The target is mAFB alternative, from Neisseria.

Target sequence: MSLTVDGEMAGGNRPPKSITSNSKADASTQPSLQAQLIGEQISSGHAYNKHVIRQQEFTDLNINSPADFARHIENIVSHPTNMKELPRGRTAYWDDKTGTIVIRDKNSDDGGTAFRPTSGKKYYDDL

Starting antibody Fv, numbered sequentially along each chain: VH: QVQLVESGGGLVKPGGSLRLSCVSSGFLIDNHDMSWVRQAPGGGLEWVANIFLGLDYKYYVDSVKGRFTSSRDNTKNSLFLQLNSLRAEDTGIYYCTRTANGIDNWGQGTLVTVSS VL: DVVLTQSPLSLPVILGQPASISCRSSQSLVTSDGVTWLNWFQQRPGQSPRRLIYKLSERSSGVPERFSGSGSGTDFTLEISRVEAEDVGIYYCMQTKTTSDTFGQGTKVEIK

Computed backbone of the complex, before any changes:
């Protein structure tokens, strides 16, 4: 028996991704799927409009769509330079290459945020 | 130097409303979790609400959910708490707080008294 | 919700002697990266609280070395190595591991 799980919104141009069910899939959902789901959730929330569109923080990285932003976030969550747990059950992921922080907040309506702090790595270190 | 200055407290009847303000200096509120904590007349401390990292994410203690609304204005480096449908048990000193590894700075507080 | 229980609730102390306050959590405050999310606050009479200790044992800037924090994932201690007159006030532990911060009931420290 196989179960298809896709972390991307159905309105995207990519086909749904399959998940095979069993004890390992539920208890240990593959890290790449977890990162993809995080990227999709955050990019479909407030962070895209605030940080990509209004503040234009990512123009040099050619991030011009929610899908681009989702992929950027997914890559960082999959391969962060650093990560740490934060107060209130959140997680921070830092990427040195782009100066991007991703903050995952499972208790928020849209999963968290991603942005490029002007203070760089110091912002991450001070969290 | 980090400073947080609350205002807007006062005496109000049950069912009334108040708007609390917190003006911050020495840091940008957009770069920190900010929260409200209240202290009852008996001394107990209760977290009430927060705003996460310059976002409009807002979390509330259950007893105030639907009645209180937290917000911020980054251009004024200010945090706000709208208190609606006030009850006697909401009486206390309301502190604006900054979070860095948990609460790290407190304002001086503003007194809210809800009494007939 | 995480419940923090402080003891004692009232602590008479002698100037120059050590003092100790306990805080117990209903749940472990350790996250998977090994950090313990317990903080201590001091509130002097007529003042707002100030942070003394964060992340179990880290002293905040400007806090005298006579204050130290220690403990396990559920049992915590604030120690004052030599009590001074300005240490009078109420001391609170707080956890910030979960979505809601929660506080202990407070321990009132008074000079005998």
């Amino acid at each position: 028996m196989s179960l298809t799980v896709d972390g991307e919104m159905a309105g995207g141009n990519r086909p749904p991704k399959s998940i095979t069910s069993n004890s390992k899939a539920d208890a240990s959902t593959q890290p790449s799927l977890q990162a993809q789901l995080i990227g999709e959730q955050i990019s479909s929330g407030h962070a895209y409009n605030k940080h990509v569109i209004r503040q234009q923080e990512f123009t040099d990285l050619n991030i011009n769509s929610p899908a681009d932003f989702a992929r950027h976030i997914e890559n960082i969550v999959s391969h962060p330079t650093n990560m740490k747990e934060l107060p209130r059950g959140r997680t921070a992921y830092w990427d040195d290459k782009t100066g991007t922080i991703v903050i995952r907040d499972k208790n928020s309506d849209d999963g968290g945020t991603a942005f490029r702090p002007t203070s760089g790595k110091k912002y991450y270190d001070d969290l | 130097q980090v400073q947080l200055v609350e205002s807007g407290g006062g005496l109000v009847k049950p069912g009334g409303s108040l708007r609390l303000s917190c003006v911050s200096s020495g840091f940008l509120i957009d770069n920190h979790d900010m929260s409200w904590v209240r202290q009852a007349p008996g001394g107990g401390l209760e977290w009430v609400a927060n705003i996460f990292l310059g976002l409009d994410y807002k979390y509330y203690v259950d007893s105030v959910k639907g009645r209180f609304t937290s917000s911020r204005d980054n251009t004024k480096n200010s945090l706000f708490l709208q208190l609606n449908s006030l009850r006697a048990e909401d009486t206390g000193i309301y502190y604006c707080t900054r979070t860095a590894n948990g609460i790290d700075n407190w304002g001086q507080g503003t007194l809210v008294t809800v009494s007939s | 919700d995480v419940v923090l229980t402080q003891s004692p609730l009232s602590l008479p102390v002698i100037l120059g002697q050590p003092a100790s306050i306990s805080c117990r959590s209903s749940q472990s405050l350790v996250t998977s990266d090994g950090v313990t999310w317990l903080n201590w606050f001091q509130q002097r009479p007529g003042q707002s609280p100030r942070r003394l200790i964060y992340k179990l044992s880290e002293r905040s800037s400007g806090v005298p070395e006579r204050f130290s924090g220690s403990g396990s994932g559920t049992d915590f201690t604030l120690e004052i190595s030599r009590v001074e007159a300005e240490d009078v006030g109420i001391y609170y532990c707080m956890q910030t591991k979960t979505t809601s911060d929660t506080f202990g009931q407070g321990t009132k420290v008074e000079i005998k």

All structures and effects on binding described here are predictions, not measurements.

## Trial 1: heavy N31Y

Heavy N31Y, in CDR-H1, is predicted to boost binding greatly over the starting design. The asparagine rests against target Y123. Tyrosine keeps that contact, adds a backbone hydrogen bond to it and reaches target F115. Joining these aromatic residues with another ring probably outweighs some lost light-chain contacts with target E85 and P87. This variant becomes the reference, the best design so far and the basis for the next trial.

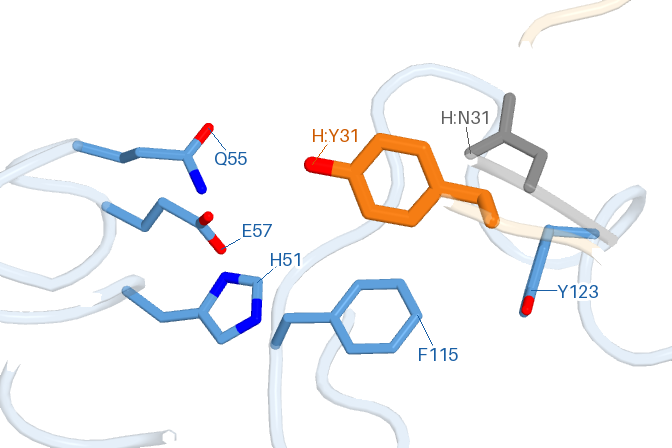
Heavy N31Y near target F115 and Y123, with the old side chain gray, the new one orange and target residues blue. Throughout, dashed lines are the polar contacts of just the one model drawn; the description keeps to bonds found in a majority of the models.

## Trial 2: heavy G54A

With heavy G54A, in CDR-H2, the modelled interaction gets weaker. The backbone hydrogen bond at this position moves from target H46 to T113, and the new methyl group meets target F115. The antibody also shifts on the target, which may cost more than the small nonpolar contact supplies. The reference keeps its glycine.

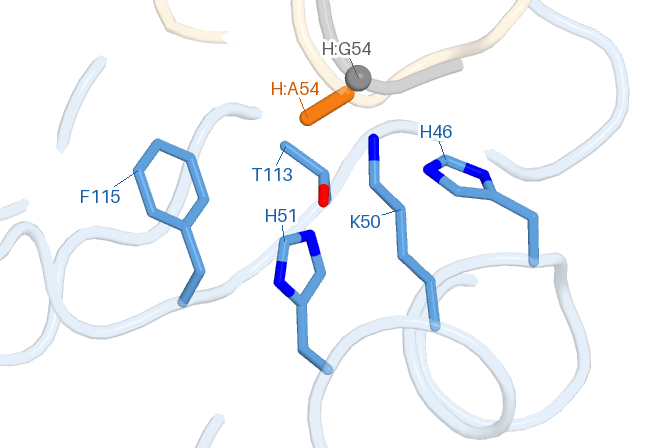
Heavy G54A with target H46, T113 and F115.

## Trial 3: heavy L55Y and light D101R

Combining heavy L55Y with light D101R makes the antibody far less likely to bind, by the model. In the reference, heavy L55 lies against target H46 and G112, while light D101 forms a salt bridge with target R88. The variant cannot be placed reliably, so its contacts are unknown. Repulsion between arginines is a plausible cause, though the trial does not separate the changes. Both are dropped.

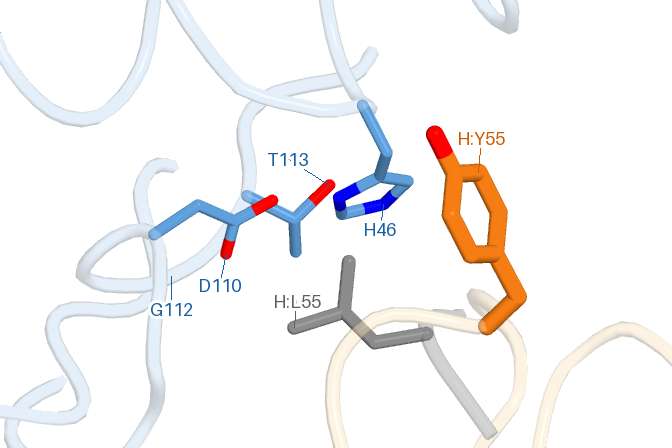
Heavy L55Y near target H46 and G112, with the variant superimposed on the earlier pose.

## Trial 4: heavy L53P and L55R

The variant carrying heavy L53P and L55R is far inferior by the score. Heavy L53 sits against target I103 and F115, whereas proline only grazes target Y123. Heavy R55 retains the contact with target H46 but loses G112, and the antibody shifts. Lost hydrophobic packing, a constrained backbone and the added charge could all contribute. The reference stands.

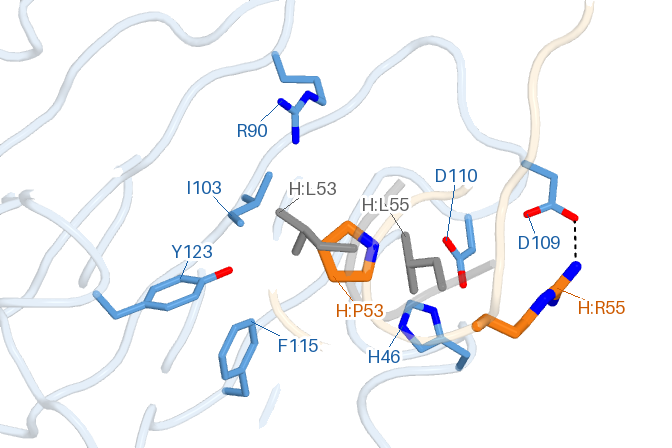
Heavy L53P and L55R with target H46, I103, F115 and Y123.

## Trial 5: heavy F52I and G54D

Together, heavy F52I and G54D are predicted to boost binding. Glycine offers just a backbone hydrogen bond to target H46. Aspartate keeps it, adds side-chain hydrogen bonds to target H46, H51 and T113, meets F115 and forms a salt bridge with K50. Isoleucine, meanwhile, gives up most of the phenylalanine's contact with target R88 and R90. A carboxylate suits this polar, basic site and may explain the gain, but neither change is tested alone. Both enter the reference.

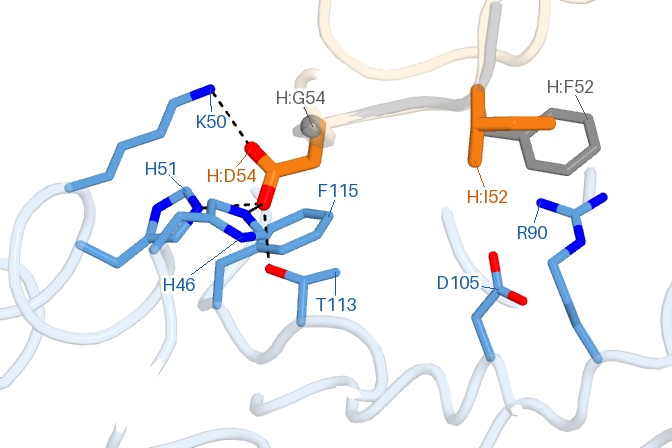
Heavy G54D and F52I with target H46, K50, H51, R90 and T113.

## Trial 6: heavy L53M

Heavy L53M leaves predicted binding about the same. Leucine contacts target I103 and F115, and methionine contacts only I103. A flexible hydrophobic side chain of similar size appears to be an adequate substitute, but it brings no advantage, so leucine stays.

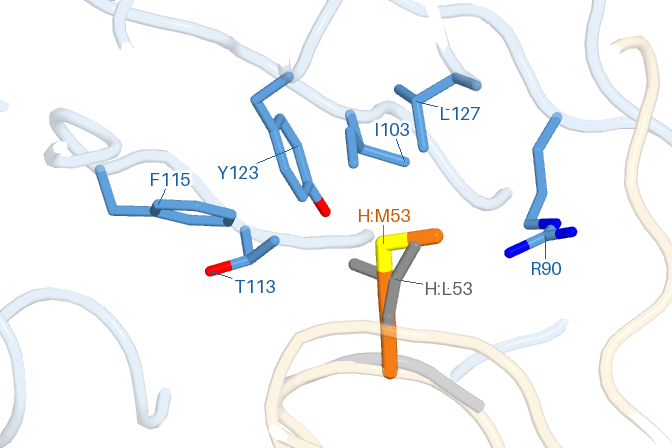
Heavy L53M near target I103 and F115.

## Trial 7: heavy H32Y

By the model, heavy H32Y makes the antibody more likely to bind. Histidine lies against target Y123, while tyrosine reaches target L127. The neighbouring heavy Y31 loses a hydrogen bond to target Q55 but gains contact with P117 and a hydrogen bond to the T118 backbone. The benefit may therefore come from a better fit of CDR-H1 as a whole. The change is carried forward.

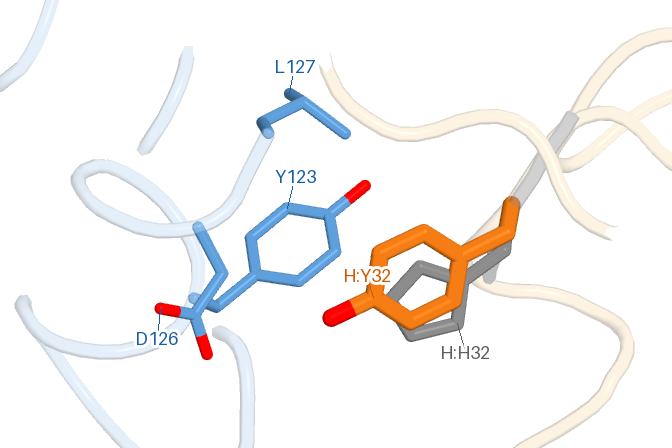
Heavy H32Y with target Y123, D126 and L127.

## Trial 8: heavy D33I

Heavy D33I is predicted to diminish binding sharply. The aspartate forms salt bridges with target R88 and R90, and no dependable arrangement of the complex emerges without it. Isoleucine can neither balance the arginines' charge nor accept their hydrogen bonds through its side chain. Because this change is made alone, it is good evidence that heavy D33 anchors the modelled interface. The aspartate is retained.

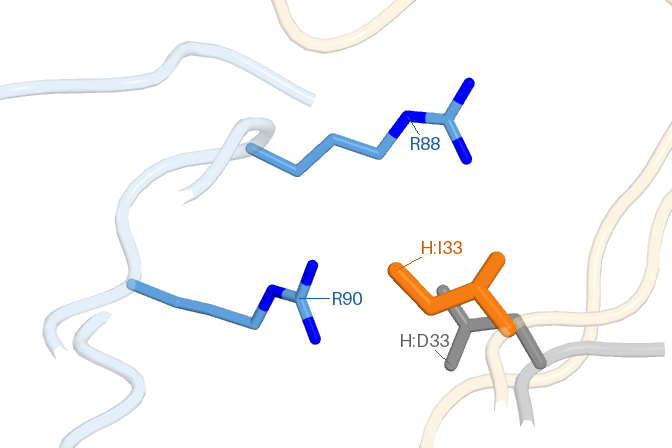
Heavy D33I with target R88 and R90.

## Trial 9: heavy T99D and light D33K

The modelled interaction gets stronger with heavy T99D and light D33K. In CDR-H3, heavy T99 touches target P87 and hydrogen-bonds to R88; aspartate forms a salt bridge with that arginine instead. Light D33 hydrogen-bonds to the backbone of target E85 but puts a negative charge beside the glutamate. Lysine gives up that bond and rests against it without a salt bridge, while light T31 and V35 gain contacts there. Better charge matching at either site could account for the result, and both changes join the reference.

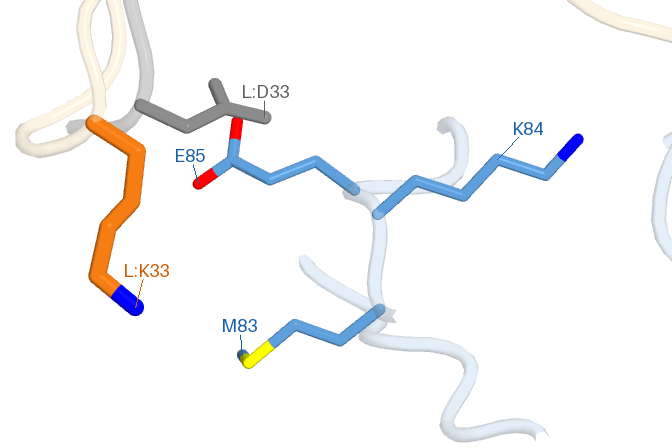
Light D33K beside target M83, K84 and E85.

## Trial 10: heavy L53M and L55Y

Pairing heavy L53M with L55Y gives a design roughly level with the reference by the score. Methionine preserves the contact with target I103, and tyrosine preserves that with target H46 while also reaching D110. Neither is adopted. The tolerance of tyrosine here hints that light D101R is the greater liability in trial 3, although the surrounding sequence now differs.

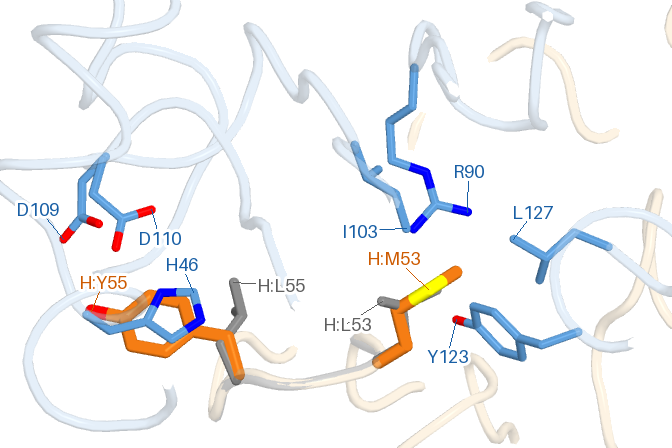
Heavy L53M and L55Y with target H46, I103 and D110.

## Trial 11: heavy D54S and light T96Y

When heavy D54S accompanies light T96Y, the modelled interaction gets much weaker. Serine merely brushes target H46, losing the aspartate's hydrogen bonds and its salt bridge to target K50. Light Y96 still meets target P87 but lacks the threonine's hydrogen bonds to R88. Polar contacts thus disappear on both chains, and either loss could matter. The reference is unchanged.

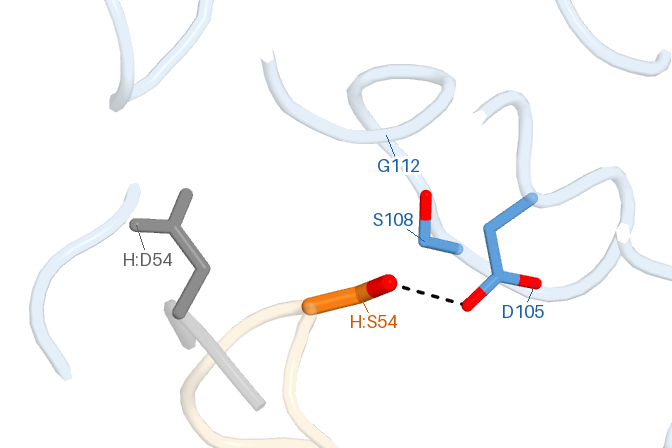
Heavy D54S with target D105, S108 and G112, the old binder superimposed on the new pose.

## Trial 12: light T31I

With light T31I, the antibody is about as likely to bind as before, by the model. Isoleucine still lies against target E85 but cannot make the threonine's hydrogen bond. That bond seems to contribute little overall, perhaps because water can satisfy the glutamate instead. Threonine remains in the reference.

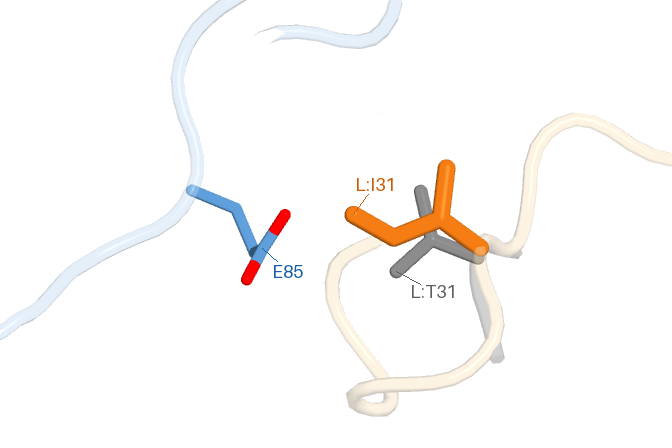
Light T31I next to target E85.

## Trial 13: heavy Y59H and G102V

Heavy Y59H plus G102V is inferior by the score. Heavy Y59 has only a glancing contact with target N107, and histidine has no consistent partner. Heavy position 102 skims target P87 as either glycine or valine. Elsewhere, heavy Y32 loses target L127 and light T96 loses target P87, but other contacts form, so the contacts give no clear explanation. Neither change is kept.

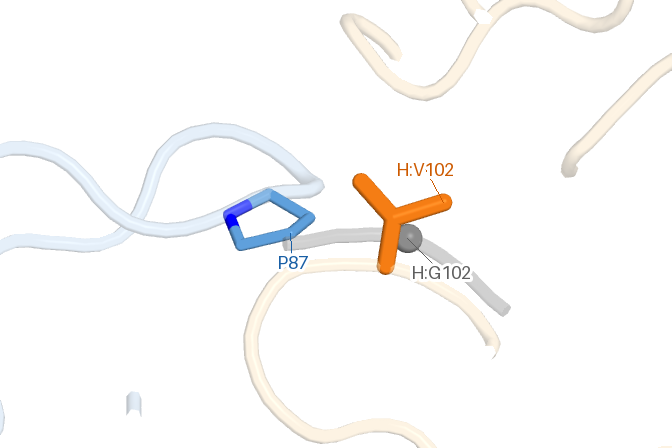
Heavy G102V near target P87.

## Trial 14: heavy Y31Q and D54H

Heavy Y31Q and D54H together are predicted to diminish binding greatly. Glutamine keeps contact with target Y123 but loses the tyrosine's reach to F115, P117 and T118. Histidine hydrogen-bonds to target K50, yet lacks the aspartate's salt bridge and its bonds to target H46, H51 and T113. The salt bridge from heavy D30 to target K50 also disappears. Losses in both aromatic packing and charge pairing probably contribute, and the variant is set aside.

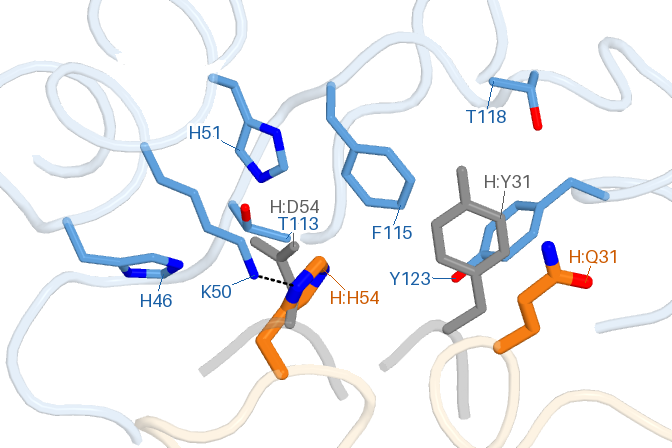
Heavy D54H and Y31Q with target K50, H51, F115, T118 and Y123.

## Trial 15: heavy L55E

After heavy L55E, the modelled interaction is essentially unchanged. Glutamate rests against target H46 as leucine does, although its charge comes close to target D105 and D110. The retained packing may be sufficient, with solvent softening the repulsion. The reference keeps leucine.

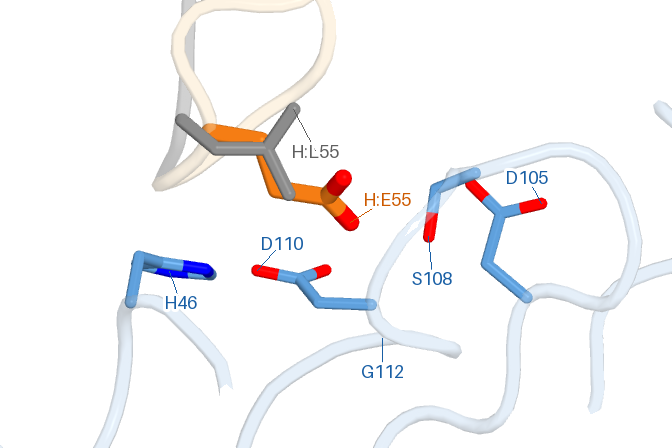
Heavy L55E among target H46, D105 and D110.

## Trial 16: heavy D54N and L55Y

Heavy D54N with L55Y leaves the antibody much less likely to bind, by the model. Asparagine resembles aspartate in shape and still hydrogen-bonds to target H51 and T113, but it loses the bonds to H46 and the salt bridge to K50. Tyrosine spreads beyond target H46 to D105, S108, G112 and T113. Since tyrosine is tolerated in trial 10, the missing carboxylate is the likelier cause, though the changes may interact. Both are discarded.

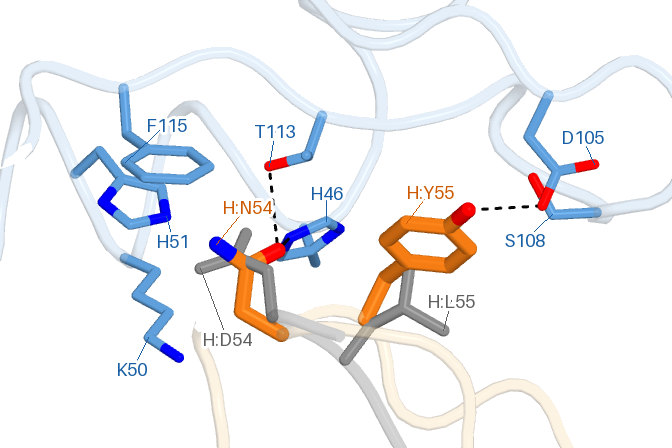
Heavy D54N and L55Y with target H46, K50, H51, D105 and T113.

## What the predictions favor

The best design is the reference established in trial 9, which is far superior to the start by the score and has a confidently predicted interface. It carries heavy N31Y, H32Y, F52I, G54D and T99D, together with light D33K.

Final sequence: VH: QVQLVESGGGLVKPGGSLRLSCVSSGFLIDYYDMSWVRQAPGGGLEWVANIILDLDYKYYVDSVKGRFTSSRDNTKNSLFLQLNSLRAEDTGIYYCTRDANGIDNWGQGTLVTVSS VL: DVVLTQSPLSLPVILGQPASISCRSSQSLVTSKGVTWLNWFQQRPGQSPRRLIYKLSERSSGVPERFSGSGSGTDFTLEISRVEAEDVGIYYCMQTKTTSDTFGQGTKVEIK

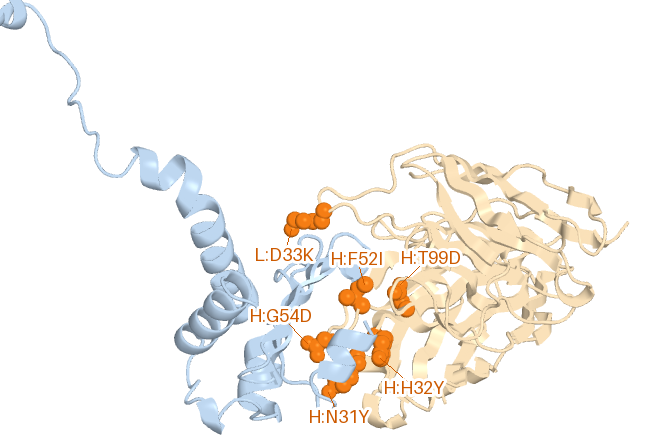
The final complex, with the target pale blue, the binder pale orange and side chains that differ from the start as orange spheres.

The predictions favor acidic side chains facing the target's basic residues. Heavy D33 pairs with target R88 and R90, and heavy D99 and light D101 also engage R88. Heavy D54 fits among target H46, K50, H51 and T113, with heavy D30 sharing the lysine. Every variant that replaces heavy D54 fares much worse, although each also carries another change.

Tyrosines are favored at heavy 31 and 32, where they cover target F115, P117, Y123 and L127. Heavy 53 suits leucine or methionine against target I103. The light chain follows target E85 to R88, with light W37 supplying packing and light T96 hydrogen bonds, and the preferred design has no acid at light 33. There is more latitude at heavy 55, which can accept glutamate or, in one pairing, tyrosine, and at light 31, which accepts isoleucine.

The predictions argue against removing the carboxylates at heavy 33 and 54. On the less direct evidence of paired changes, they also discourage proline at heavy 53 and a positive charge at light 101, opposite target R88.